# Fitting a helical minibinder to ribosomal protein uS4

A histidine, able both to stack against side chains and to form hydrogen bonds, borders a patch of valine and phenylalanine on small ribosomal subunit protein uS4 from Methanobacteriaceae. This surface is the target of a 63-residue minibinder. All structures and effects here are computed, and none has been confirmed by experiment.

Target sequence: MGHPRKARKKYDTPSHPWNADRIKQENKLVQKYGLKNKKEVWKAETMVKNYRRDARELLGMSSEHNAQERQQLLGHLTRYAILPESAKLEDVLNLTVEDVLRRRLQTVVHRKGLAYTAKEARVFVVHGHIAMNNKKIDSPSYLVKRGEEEQIGYYPGSPVIKLKIPENPKKEKPKKERPKRDSYRGRGRRNRR

Starting binder: GPPPANMSPAERRQYRKDLRMLIELLALSKEELESDDEEDVEYARVSARQQEAEIRELRALLQ

Modelled complex:
């Protein structure tokens, strides 16, 4: 009698968690987005995997029976500006981790030029110096909805105003970063299928 | 300068939070001094000076 064996990991860890190429890519994402650790990358990967799984299941159903769920999935993704309003289910299959990371409040604060680096943006957010619609918001991982970007600014009375961010270009510098990143997305989904 | 103002407990707590943030920002600025991008190093140097001045000011207020 054979015995069933399964990669026993109860969490969504890949088969080879110590793979050198994956470690390098995760480190690049942590650095690029000023993340605290690789766990924040893994959470975004999980979101992308779940979105793609949901889309794949819906694509395999009849259009008549999946219409409401399709609208809910696409509505969610377009509400967070992860996909454009014209997106279709097939576009969900092409999502990348960076598509989610770009919608983090930390990232939006940095891109708006409220902070010079992504790490500085994280400090401003965690310490309550960022406001949305004049209310303090302190979660760096908050996913910014379409239209909320215009409501994001400094919290009134913040000492950040005294620091004055000199010469803030409002953009992630292309200093030593290569904008290419196709392997991370493919690796997550095409494990030998 | 004037003696320490009668700072409310809420104001004192806020200044301590501001001080903790500035200390974190200074640590980031010092880390960025090791960057290989000269513009980032210059920004970090200017920022560290400002952050140190603000830290000194807040510490004096909190005494």

Residues numbered above 100 belong to the target, and the rest to the binder. Each design is compared with the parent, the best design up to that point.

## Helix 1 and the surface around H127

Predicted consequence of M21R+D37F+E57Q: weakened binding. In the parent, M21 on helix 1 lies against V123, H127, H129 and V160, while D37 in the loop and E57 on helix 2 make no lasting contact. The mutant cannot be placed reliably. A charge in the largely nonpolar surroundings of position 21 is a plausible cause.

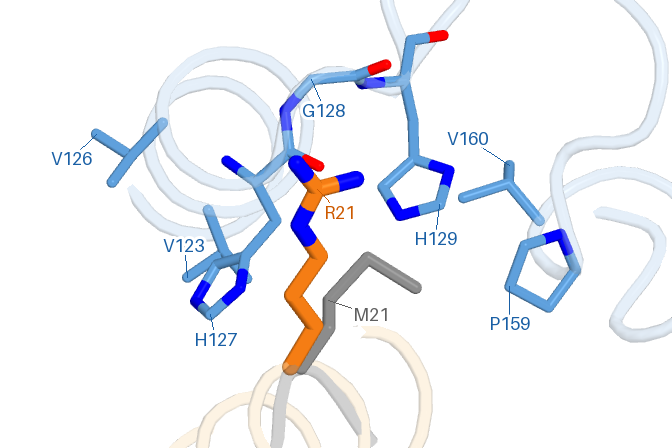
M21R laid onto the parent's pose near V123, H127, H129 and V160, with the old side chain gray, the new one orange and target residues blue. Here and below, any dashes link polar atoms that lie close in one sampled model; the text follows the consensus of the predictions, so the two can differ.

The model suggests that L22Y+E24Y+D40S leaves affinity lower than before. The parent's L22 rests on L163, E24 hydrogen-bonds to H127, and D40 on helix 2 hydrogen-bonds to Y116. Changing both carboxylates may cost those bonds, but the mutant's pose is too uncertain to tell.

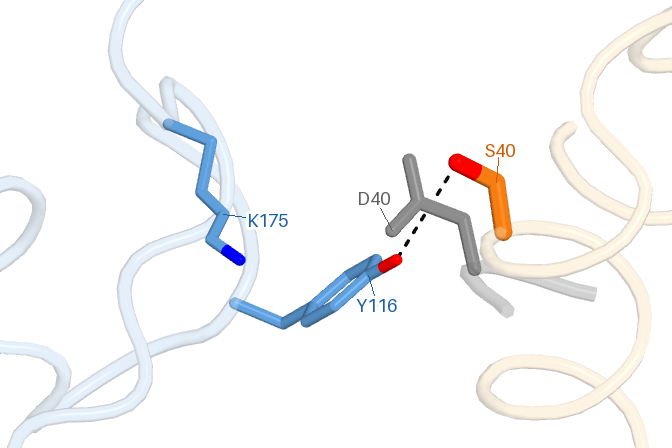
D40S beside target Y116 and K175.

With D18N+D40F+Q50I in place, the binder is predicted to underperform the parent. Beforehand, D18 leans on P159 and Q50 on helix 2 grazes L163 and K164. A phenylalanine side chain cannot reproduce D40's hydrogen bond to Y116, which may matter, though again no dependable pose emerges.

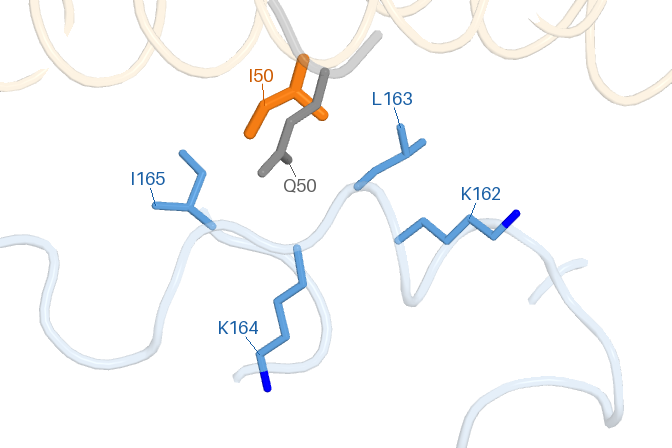
Q50I near target K162, L163, K164 and I165.

Evaluated M21F+L28V+K30Y. This binder is predicted to bind far more strongly and becomes the parent. F21 keeps the methionine's partners and also reaches F124, L163 and I165. V28 touches K119 as leucine did, position 30 stays out of contact, and E32 now meets T117. A broad aromatic ring filling the nonpolar patch is the likeliest explanation, although F21 is not tested alone.

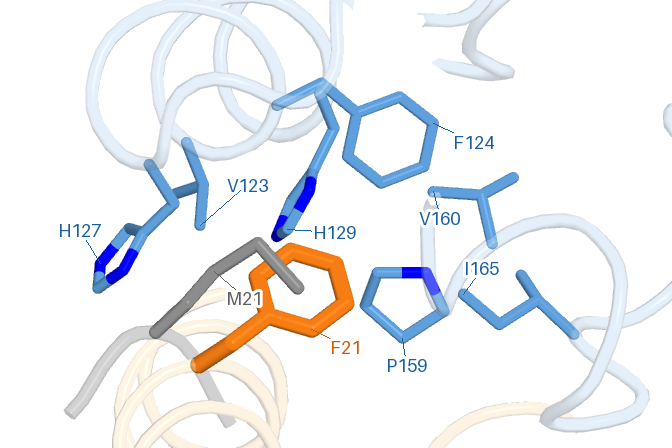
M21F among target V123, F124, H127, H129, V160 and I165.

Should D18Y+E24M+Q50F be made, predicted recognition of the target will deteriorate sharply. These mutations put large, less polar groups where D18 meets P159, E24 bonds to H127 and Q50 now rests on P166. Crowding or the loss of the histidine bond could be responsible, but the model settles on no pose.

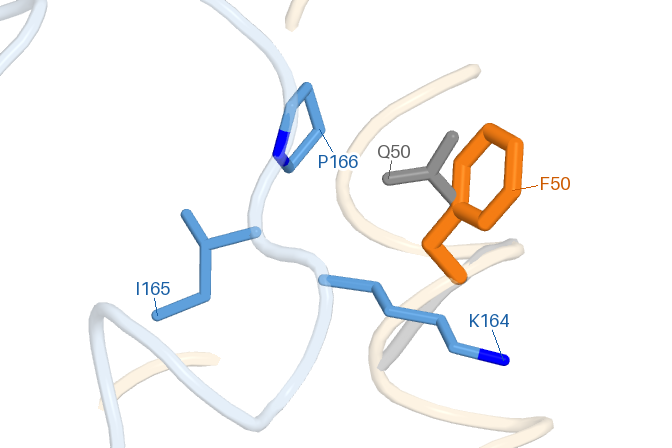
Q50F superposed on the parent's pose near K164, I165 and P166.

Predicted consequence of F21Q+E31D+E32D: greatly weakened binding. Glutamine puts a polar amide in place of the ring. The aspartates shorten two helix 1 side chains that reach the target, E31 in a salt bridge with K119 and E32 in a hydrogen bond with T117. With no trustworthy mutant structure, these possible costs cannot be separated.

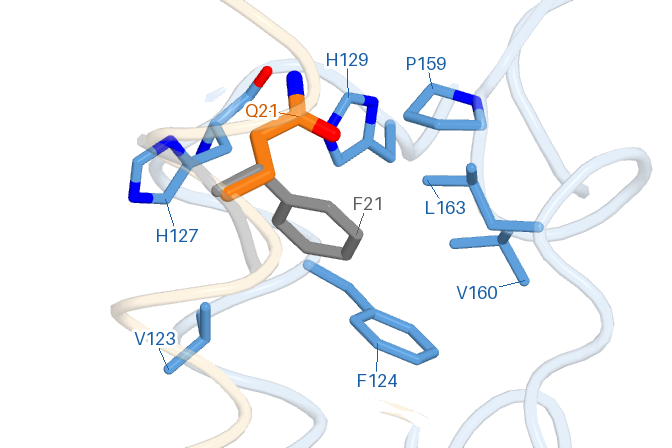
F21Q superposed on the parent's pose amid V123, F124, H127 and V160.

## The surfaces at P159 and Y116

The model suggests that L22Y leaves affinity higher than before, and it is carried forward. Position 22 exchanges L163 for P159 as the binder shifts. F21 loses I165, D40 loses its hydrogen bond to Y116, and Y43 leaves P169. Aromatic rings stack well on proline, which may outweigh those losses. The earlier design containing L22Y presumably suffered from its other mutations or its different parent.

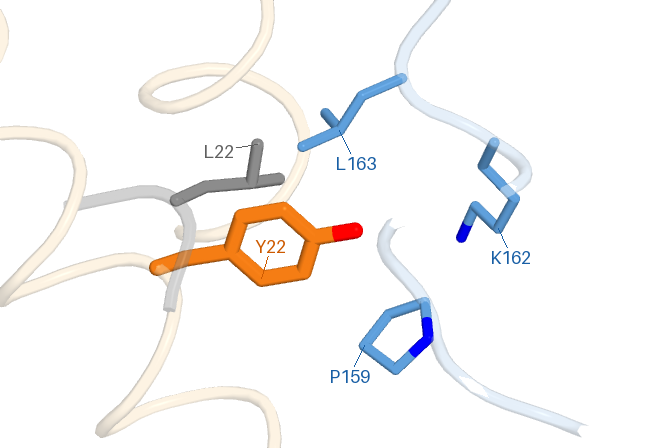
L22Y with target P159, K162 and L163.

With F21Y+E24L+Y43W in place, the binder is expected to fall far short of the parent, and its placement is unresolved. Y21 brings a hydroxyl to the nonpolar patch, and L24 cannot hydrogen-bond to H127. Tryptophan enlarges position 43 on helix 2, where tyrosine sits against Y116 and P166 and hydrogen-bonds to E120. Any of these could be costly.

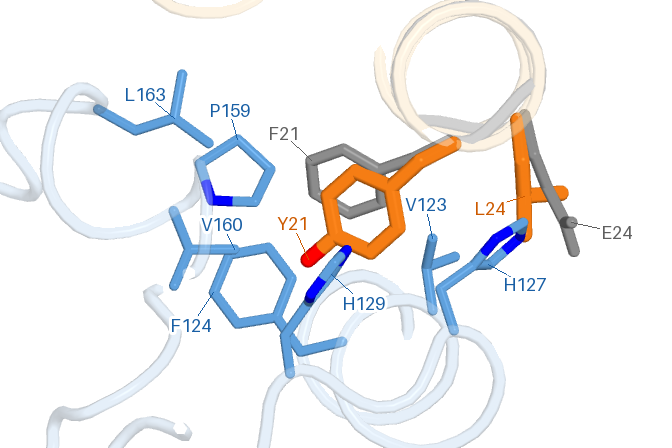
F21Y and E24L overlaid on the parent's pose near V123, F124, H127 and H129.

Evaluated E39N+Y43Q+E54G. Predicted binding is much weaker, and the pose moves. Q43 retains Y116 but gives up P166 and the bond to E120. G54 loses a salt bridge with K162, and N39 loses the glutamate's faint contact with Y116 and P169. Helix 2 seems to lose much of its hold, and glycine may also destabilize it.

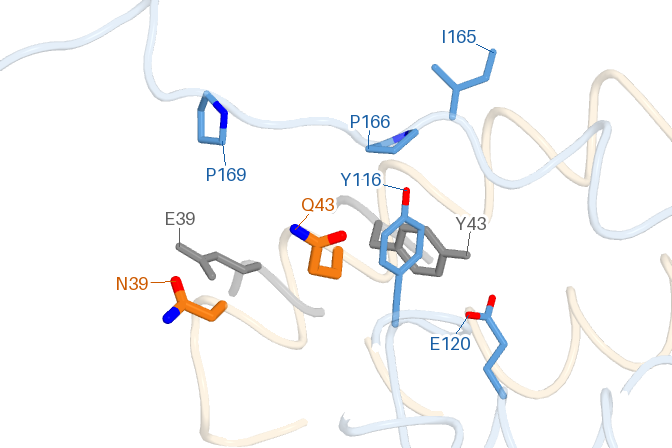
Y43Q and E39N near target Y116, E120, P166 and P169.

## The stretch from T117 to F124

Should L25S+V28A+E32N be made, modelled recognition will decline steeply. L25 covers E120, V123 and F124, whereas serine only brushes V123. A28 still meets K119, and N32 touches T117 without the hydrogen bond. New contacts of Y22 with L163 and E31 with K119 do not compensate. Lost nonpolar bulk at position 25 is probably an important factor.

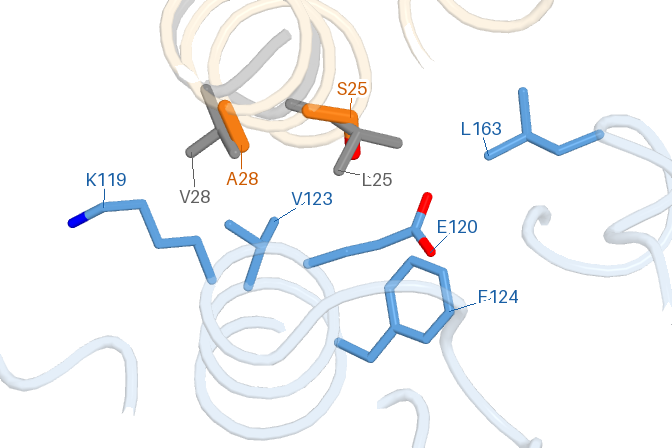
L25S and V28A facing target K119, E120, V123 and F124.

Predicted consequence of E24Y+E32N+Q50M: much weaker binding. Y24 stays against V123 and H127 but forms no hydrogen bond, and N32 nearly loses T117. M50 spreads over L163, K164 and I165, giving up glutamine's bond to the K162 backbone. D40 regains its bond to Y116, yet the polar interactions lost appear to count for more.

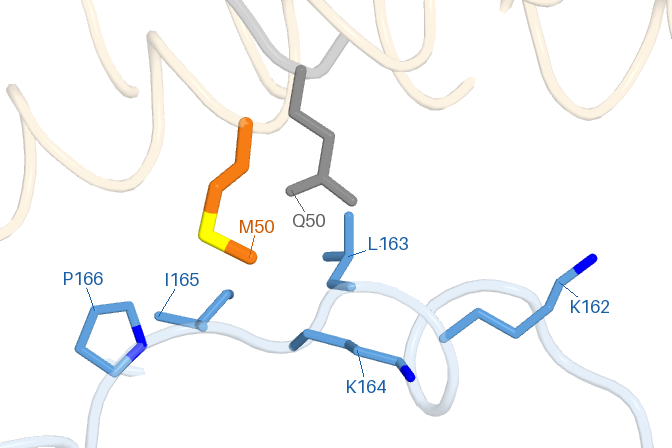
Q50M alongside the target segment from K162 to P166.

The model suggests that D18A+Y22M+E31Q leaves affinity far lower than before. A18 moves from the edge of P159 onto V160, M22 finds no stable partner, and neutral Q31 merely skims K119 where glutamate formed a salt bridge. The binder shifts and F21 also leaves P159, consistent with the proline contact and the charge pair helping to hold helix 1.

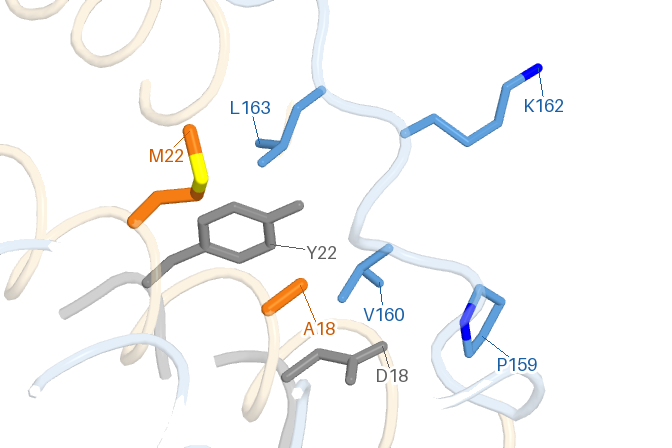
Y22M and D18A near target P159, V160, K162 and L163.

With E32L+E39D+S47Q in place, the binder is predicted to outperform the parent and replaces it. L32 trades the hydrogen bond to T117 for packing against both Y116 and T117. D39 forms a salt bridge with K173. Q47 reaches the K164 backbone with a hydrogen bond, where serine had no steady contact. D40 also rests on Y116 and bonds to it again. Each mutation gains a contact, so the credit cannot be assigned to one.

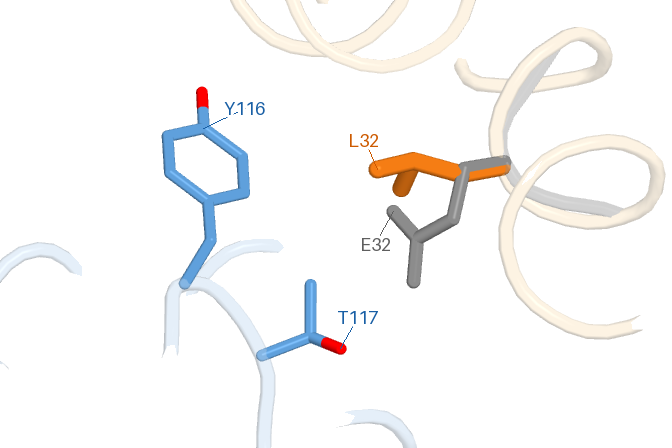
E32L beside target Y116 and T117, with the old binder laid onto the new pose.

## The rim beside H127

Evaluated R20E. This binder is predicted to bind about as strongly as the parent, which is retained. Arginine and glutamate alike only graze H127 from helix 1, so charge here seems to matter little.

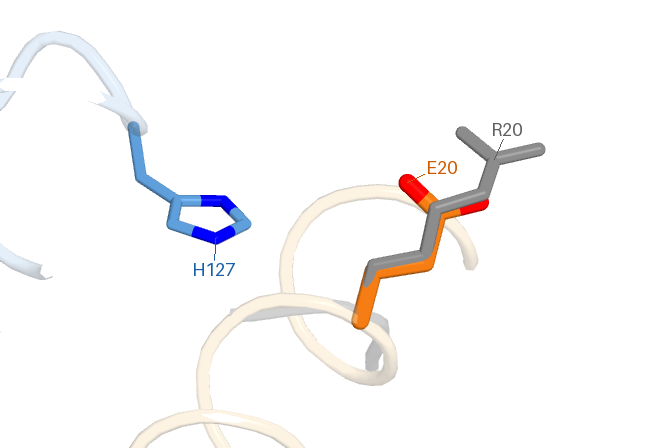
R20E next to target H127.

Should R20Q+E24D+Q50D be made, predicted recognition will continue essentially unaltered, so the parent stays. Q20 settles against H127, and D50 drops a marginal contact with L163 and K164. The shorter D24 no longer packs against H127 but keeps the hydrogen bond and the V123 contact, suggesting that either carboxylate serves.

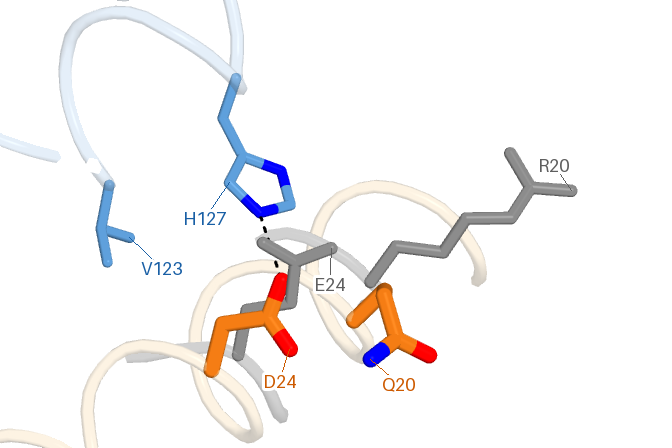
E24D and R20Q with target V123 and H127.

## What the target asks of a binder

The best design carries M21F+L22Y+L28V+K30Y+E32L+E39D+S47Q. It has a confidently modelled interface and is predicted to bind far better than the starting binder.

Final binder: GPPPANMSPAERRQYRKDLRFYIELLAVSYELLESDDEDDVEYARVQARQQEAEIRELRALLQ

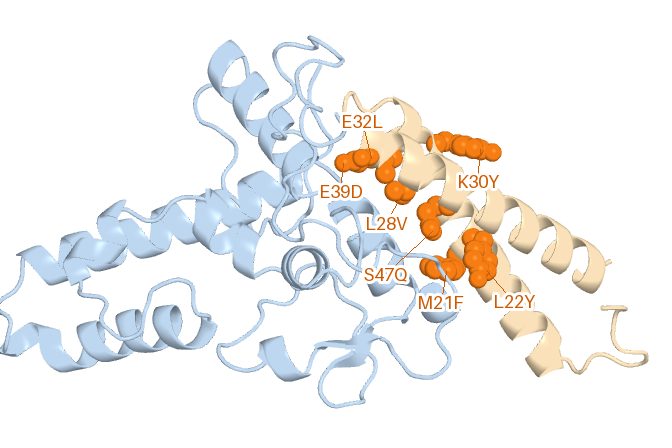
The final complex, with the target pale blue, the binder pale orange and side chains that differ from the start as orange spheres.

On helix 1, the predictions favor a nonpolar center: phenylalanine at 21 and leucine at 25 over V123 and F124, with tyrosine at 22 against P159. Around it they favor a carboxylate at 24 for H127, glutamate at 31 for K119, valine at 28 against K119 and E120, and leucine at 32 against Y116 and T117.

On helix 2, they favor tyrosine at 43 to span Y116, E120 and P166, aspartate at 40 for Y116, and glutamine at 47 for the K164 backbone. Acidic residues at 39 and 54 pair with K173 and K162. Position 20 tolerates substitution, and 50 accepts aspartate in the final background.

The predictions argue against polar groups at 21, a small residue at 25, replacing either interface tyrosine, and removing the carboxylates at 24, 31, 40 or 54. These warnings come from combined mutations, so each is less certain than the isolated predicted gain from L22Y.